Client: The target is a cupin domain-containing protein from a Pseudomonadota bacterium: MAICSGHTMEKQMFANKITIFCVAMSFAVTAHQTYSQAPVTMPEMMVYDLDAVEANERGGMVARTISAATIRVTHAEWAAGSRVPNHNHPDEHIIYVIEGRMRAFSGEQETVVEAGQFIVYPAYVPHRHEYLEDTVTIAVSGPGRTEGGPPPR

The starting nanobody, numbered sequentially, is: QVQLVESGGGLVQPGGSLRLSCAASGFTIRGYYMGWYRQAPGKQRELVARFAIAGRIEYADSVKGRFTISGDNAKNTVYLQMNSLKPEDTAVYYCNAIKRPTLFTTERPEYWGQGTQVTVSS

Predicted complex (target, then binder):
Amino acid sequence: MAICSGHTMEKQMFANKITIFCVAMSFAVTAHQTYSQAPVTMPEMMVYDLDAVEANERGGMVARTISAATIRVTHAEWAAGSRVPNHNHPDEHIIYVIEGRMRAFSGEQETVVEAGQFIVYPAYVPHRHEYLEDTVTIAVSGPGRTEGGPPPR
Amino acid sequence: QVQLVESGGGLVQPGGSLRLSCAASGFTIRGYYMGWYRQAPGKQRELVARFAIAGRIEYADSVKGRFTISGDNAKNTVYLQMNSLKPEDTAVYYCNAIKRPTLFTTERPEYWGQGTQVTVSS
Repeated sequence: MAICSGHTMEKQMFANKITIFCVAMSFAVTAHQTYSQAPVTMPEMMVYDLDAVEANERGGMVARTISAATIRVTHAEWAAGSRVPNHNHPDEHIIYVIEGRMRAFSGEQETVVEAGQFIVYPAYVPHRHEYLEDTVTIAVSGPGRTEGGPPPR
Repeated sequence: QVQLVESGGGLVQPGGSLRLSCAASGFTIRGYYMGWYRQAPGKQRELVARFAIAGRIEYADSVKGRFTISGDNAKNTVYLQMNSLKPEDTAVYYCNAIKRPTLFTTERPEYWGQGTQVTVSS
């Protein structure tokens, strides 16, 4: 098969780079189409109406969370002057600002996330937020954010 | 079809109490900033009480301490408890709903009820 690498393929211009991989793998793989017959359970498509989700309220924050199998999505409203204390978690965390402005801190880095922008926190990176005005966000993270305790200051 | 239906208005003596109700249909109040406004004859419509962003509740200065807004998501209904009523509270009271911001929406639907009369008189 063209999957197996040949030294000549790498010498060709970009057009031939993928053409040749070992044909010998094709013989070993000719049965690959027949061995993939394990039963598959079809997961159900789920529709969520954010308006139907119960809110969690804390001083200066109203949040609604949808938890899928591998992803959690949180819609949140933040009063101006609200703060999220320094913390970290094992999941990568993405925040989109729908309206308002969020100041983000990570270590000595500081930036302002404006409406229409995303910020990405890699796994375990400590971070905190201040909301410079009334702000609405949507956050996406992995399936189970686990508190590992407060991160170092 | 969206509807806001106010009820509970009426005639009451000064110092009395009334509880207004606003039943919503065609949408879930959870997704909206719900509120109460009033309009006296010859005056502009003014805010009385409303739910605002991030869980804030806003009251007009003239009603603070006397009126309380509340909601019942299971009944899809918002209330205004009005205590220590004064003649100056005489007005038509309107329920209002404004959609909360959501992802990728630029429209904020706003709905009004037809109003309920509150009259405070001896």

Consultant: Every structure and binding outcome we discuss is a computational prediction, not a measurement.

Client: What does G31N+I53T do?

Consultant: It is predicted to bind worse. In CDR1, Asn31 gains hydrogen bonds to target Asp51 and Arg64, but its neighbor Arg30 loses one to the backbone of target Ala52. In CDR2, Thr53 keeps isoleucine's contacts with target Glu77 and Asp134. Neither swap can be blamed alone.

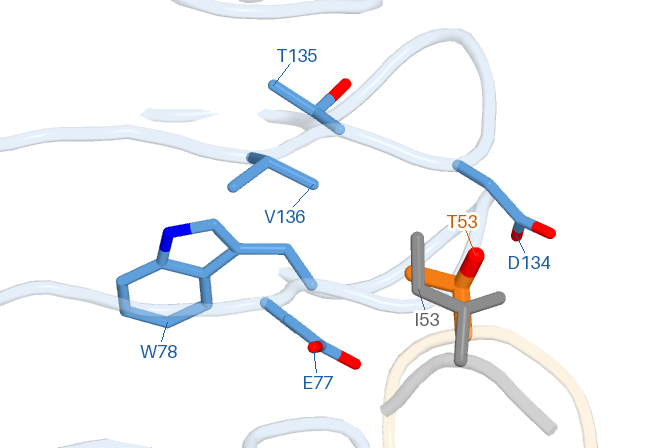
I53T near target Glu77 and Asp134, with the old side chain gray, the new one orange and target residues blue. Each close-up shows one of several predicted models, with close polar atoms joined by dashes; only those that persist from model to model count as bonds in the text.

Client: And I53L+T102W+L103P?

Consultant: Predicted binding is improved, making this the parent. In CDR3, Thr102 only grazes the target, whereas tryptophan's broad ring lies against target Leu50, Arg64 and His75, and the residue hydrogen-bonds to Asp51. Pro103 trades target Tyr96 for Leu50 while keeping Ile98 and Ile138, and Leu53 adds target Val136. Fuller nonpolar packing probably helps, though the swaps share the credit.

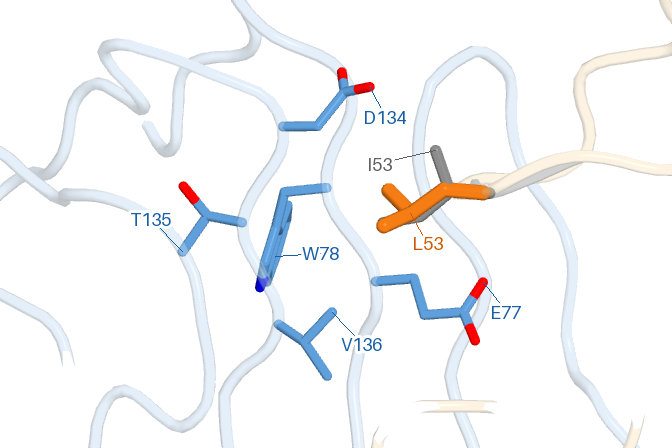
I53L beside target Glu77, Asp134 and Val136.

Client: What about R30Y+Y33R?

Consultant: This mutant ranks far lower, with no reliable binding pose. The parent's Arg30 hydrogen-bonds to target Ala52, and Tyr33 both hydrogen-bonds to and rests against target Glu77. Arginine might seem a natural partner for that acid, but charge matching does not rescue this pair.

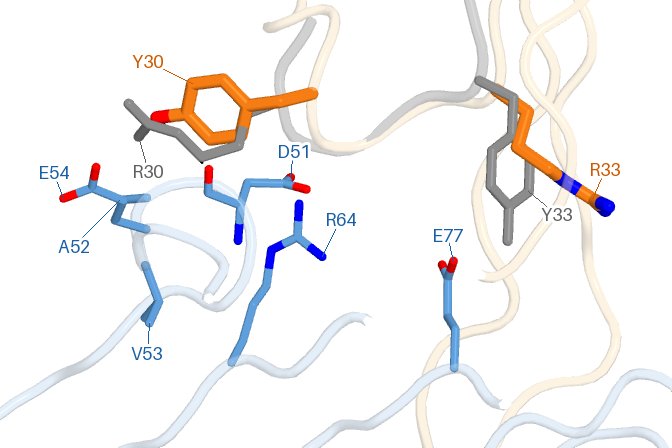
R30Y+Y33R with target Ala52, Arg64 and Glu77.

Client: How does G31K+G55D+R108L fare?

Consultant: It is predicted to bind much worse, and its placement is uncertain. Leu108 cannot make arginine's salt bridge to target Glu99. Lys31 adds bulk near target Asp51, and Asp55 puts an acid where glycine skims target Glu57, which could cause repulsion.

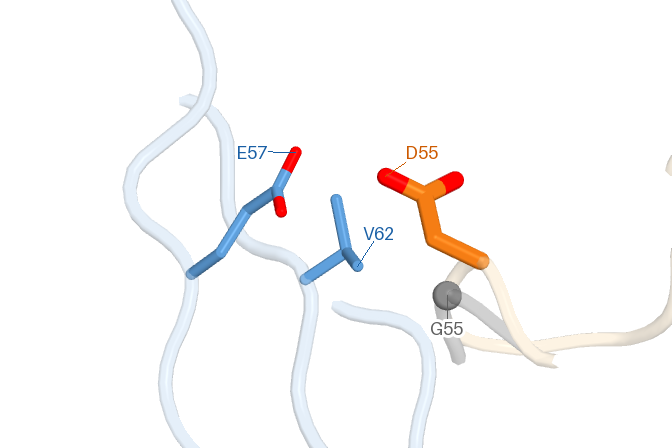
G55D near target Glu57 and Val62.

Client: What happens with R30S+R108E?

Consultant: Predicted binding is reduced. Ser30 keeps the backbone hydrogen bond to target Arg64 and exchanges the bond to Ala52 for one to Asp51. Glu108 loses the salt bridge to target Glu99, plausibly because both are now negative. The binder's Glu107 also ends up near another acid, target Asp51.

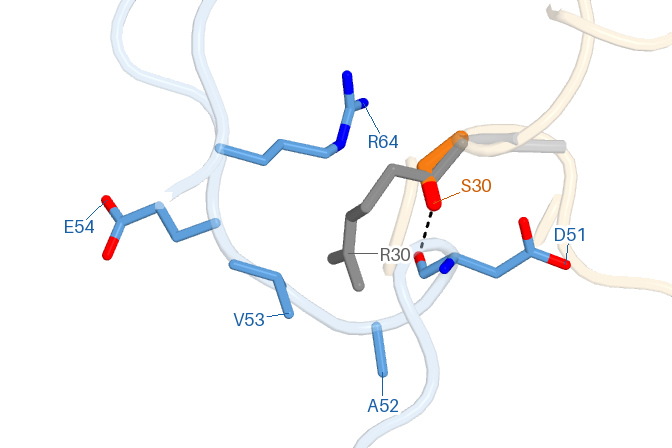
R30S beside target Asp51, Ala52 and Arg64.

Client: And R30S+G31N?

Consultant: That pair is computed to be favorable and becomes the parent. Ser30 gives up target Ala52 but retains its backbone bond to Arg64. Where glycine hardly touches, the amide-bearing Asn31 hydrogen-bonds to target Arg64 and the Asp51 backbone. Both swaps also occur in lower-ranking mutants, so context matters. Since the previous mutant shares Ser30, the difference between them lies in gaining Asn31, keeping Arg108, or both.

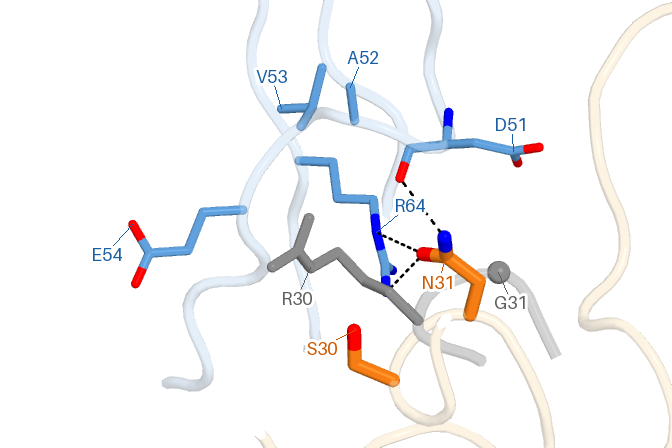
R30S+G31N with target Asp51, Ala52 and Arg64.

Client: What does A54G+G55N+F104M give?

Consultant: It ranks lower. Gly54 preserves the backbone hydrogen bond to target Glu77 but, lacking alanine's methyl group, loses the packing against Gly60, Glu77, Trp78 and Ala79. That seems to outweigh Asn55's new contacts with target Glu57 and Val62. Position 104 has no lasting contact either way.

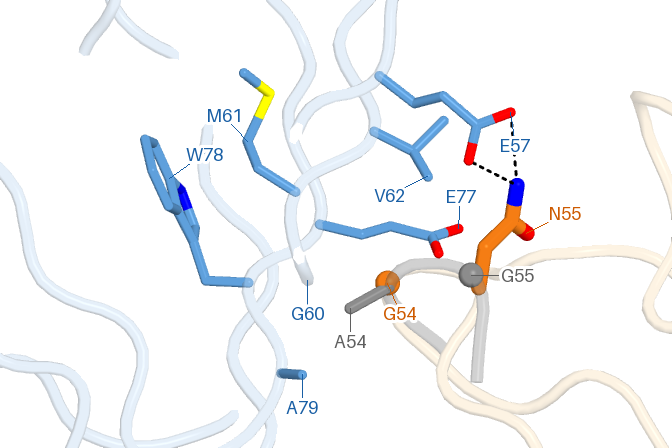
A54G+G55N among target Glu57, Val62, Glu77, Trp78 and Ala79.

Client: How about R100Y+P101I?

Consultant: These swaps are predicted to impair binding severely, leaving no dependable pose. The parent's Arg100 forms a salt bridge with target Glu77, despite lying near the like-charged Arg64. Pro101 touches target Val136 and bonds through its backbone to His75. Losing both the charge and proline's rigidity may unsettle CDR3.

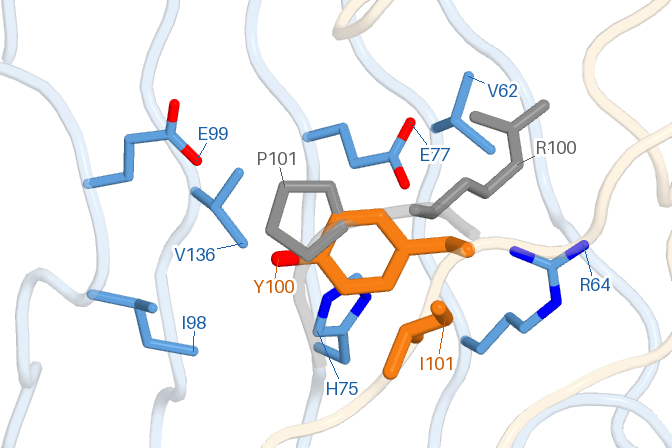
R100Y+P101I near target Arg64, His75, Glu77 and Val136.

Client: And S30Y+L53F+W102N?

Consultant: Predicted binding is greatly reduced. Tyr30 reaches target Glu54, and Phe53 adds target Trp78 and Thr135. However, Asn102 keeps only the hydrogen bond to target Asp51, shedding tryptophan's packing, while Pro101 loses its hold on target His75 and Val136. This suggests that the hydrogen bond cannot substitute for the ring, although the other swaps may contribute.

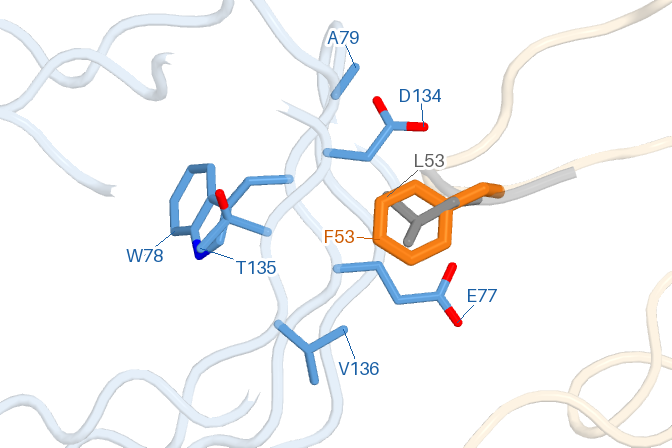
L53F beside target Glu77, Trp78, Asp134, Thr135 and Val136.

Client: What comes of T28K+L53T+G55N?

Consultant: The mutant is predicted to bind better and takes over as the parent. Asn55 hydrogen-bonds to target Glu57 and leans on Val62, this time with Ala54 intact. Lys28 merely brushes target Asp51 and Ala52, and Thr53 keeps Asp134 while releasing Glu77 and Val136. Pro101 also gains contact with target Glu99. Asn55 is a plausible contributor, but its effect is not isolated.

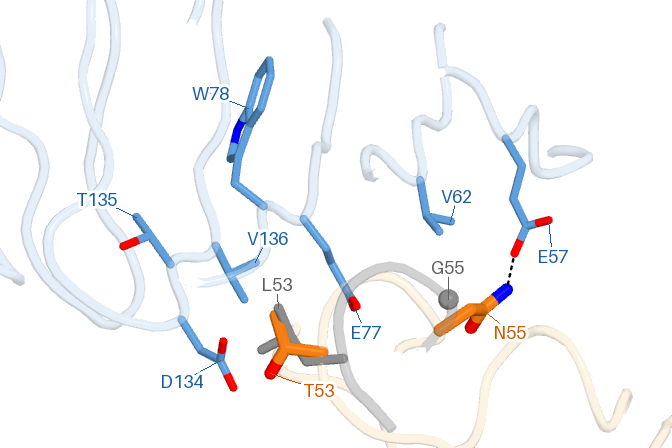
L53T+G55N with target Glu57, Val62, Glu77, Asp134 and Val136.

Client: What about A54G+E58D+P103F?

Consultant: It ranks far lower. Gly54 again forfeits packing on target Glu77, Trp78 and Ala79. Phe103 keeps target Ile98 and Ile138 but swaps Leu50 for Tyr96. Position 58 makes no stable contact before or after.

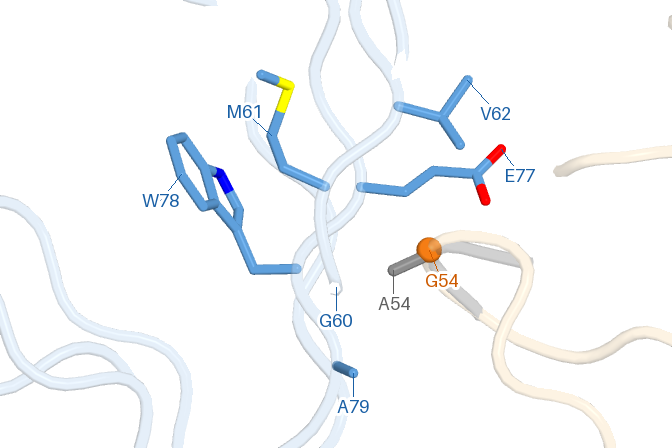
A54G facing target Glu77, Trp78 and Ala79.

Client: And just A54G+P103F?

Consultant: That too is computed to be strongly unfavorable, so the drop does not require E58D. Gly54 retains only its backbone bond to target Glu77, and Phe103 scarcely reaches target Leu50 and Ile98. A larger hydrophobic side chain does not necessarily pack better.

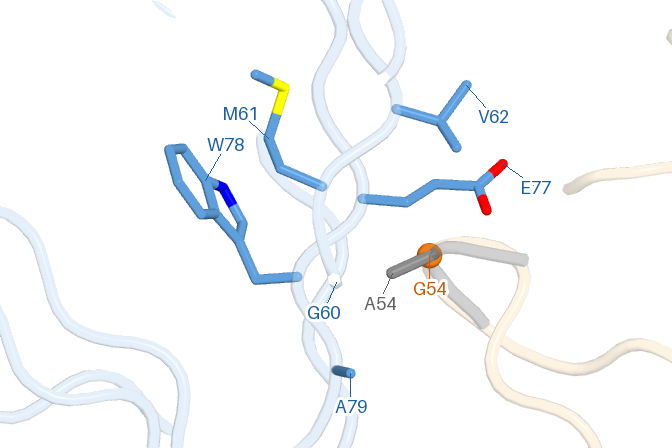
A54G near target Gly60, Glu77, Trp78 and Ala79.

Client: How does R100H+P101F+P103V do?

Consultant: Predicted binding is sharply reduced, and no convincing pose emerges. Histidine, shorter and mostly neutral, is a poor replacement in Arg100's salt bridge to target Glu77. Both prolines also go, Pro101 from target Glu99 and Val136, and Pro103 from the patch around Ile98, perhaps loosening the loop.

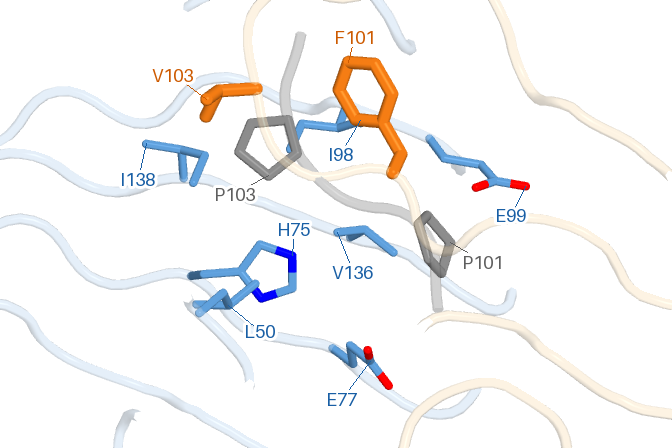
P101F+P103V with target Leu50, His75, Ile98, Val136 and Ile138.

Client: And I57K+P103F?

Consultant: This mutant is predicted to bind worse. The binder's position 57 has no persistent contact with either side chain, though its Glu58 now sits near the like-charged target Asp134. Phe103 holds target Ile138 but loses Leu50 and Ile98. Every Phe103 mutant falls below the parent, even with Ala54 present, suggesting that compact proline fits better.

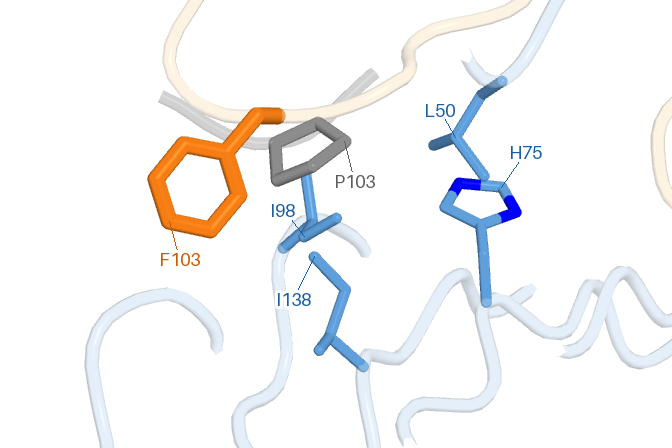
P103F near target Leu50, Ile98 and Ile138.

Client: What does Y33S+P101D do?

Consultant: It is predicted to impair binding heavily, with no trustworthy pose. Serine is probably too short to reproduce Tyr33's contacts with target Glu77. Asp101 brings a negative charge to proline's place beside target Glu99 and the nonpolar Val136, a likely mismatch with both.

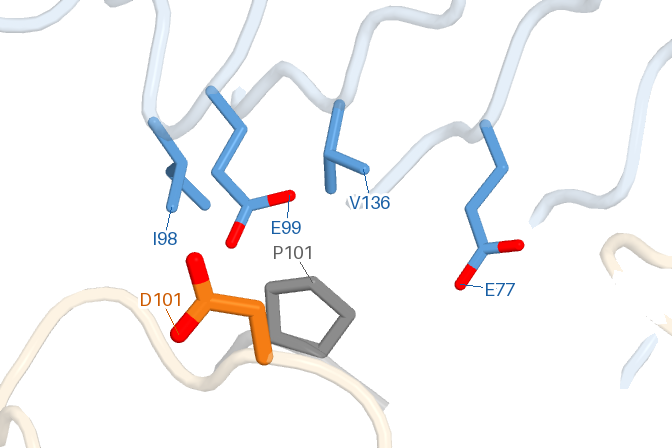
P101D overlaid on the parent's pose, near target Glu77, Glu99 and Val136.

Client: And T53H+A54R+K99Y?

Consultant: It ranks far lower and cannot be placed with confidence. Tyr99 removes the binder's salt bridge from Lys99 to target Asp51. His53 enlarges the residue against target Asp134, and Arg54 may be too big for alanine's spot beside target Trp78 and Ala79.

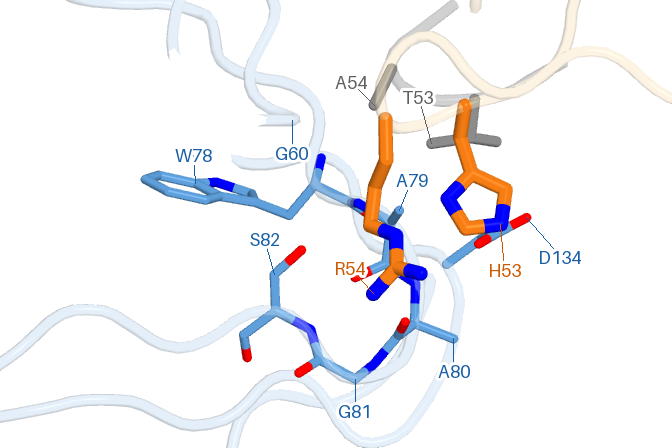
A54R+T53H overlaid on the parent's pose, near target Trp78, Ala79 and Asp134.

Client: Which design is best overall?

Consultant: The current parent, carrying T28K+R30S+G31N+I53T+G55N+T102W+L103P. It is predicted to bind far better than the start, with a confidently modelled interface: QVQLVESGGGLVQPGGSLRLSCAASGFKISNYYMGWYRQAPGKQRELVARFATANRIEYADSVKGRFTISGDNAKNTVYLQMNSLKPEDTAVYYCNAIKRPWPFTTERPEYWGQGTQVTVSS

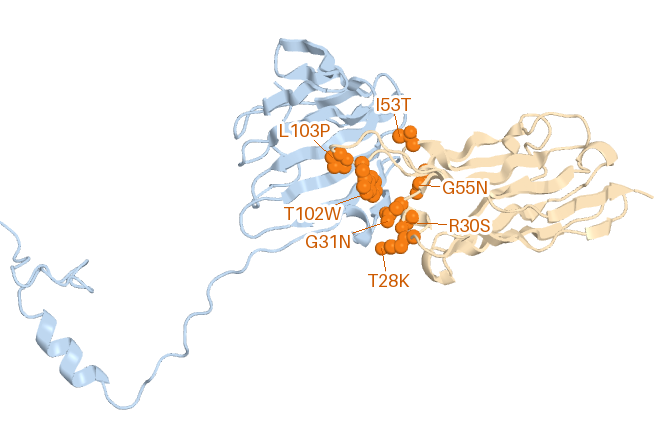
The final complex, with the target pale blue, the binder pale orange and side chains differing from the start as orange spheres.

Client: What does this target want from a binder?

Consultant: The predictions favor positive side chains facing its acids: Arg56 at target Asp134, Lys99 at Asp51, Arg100 at Glu77 and Arg108 at Glu99. They favor neutral hydrogen-bonding partners too, with Asn31 at target Asp51 and Arg64, Tyr33 at Glu77, and Asn55 at Glu57.

For packing, they favor a large aromatic, Trp102, against target Leu50, Arg64 and His75. It is flanked by compact prolines, Pro101 on target Val136 and Pro103 on Leu50, Ile98 and Ile138. Binder position 54 appears to need alanine's small methyl group, while 53 accommodates leucine or threonine depending on context.

They argue against acids at binder positions 55, 101 and 108, glycine or arginine at 54, phenylalanine at 103, and giving up Tyr33, Pro101, Trp102 or the salt bridges. Because the swaps come in groups, these preferences are inferences from combinations.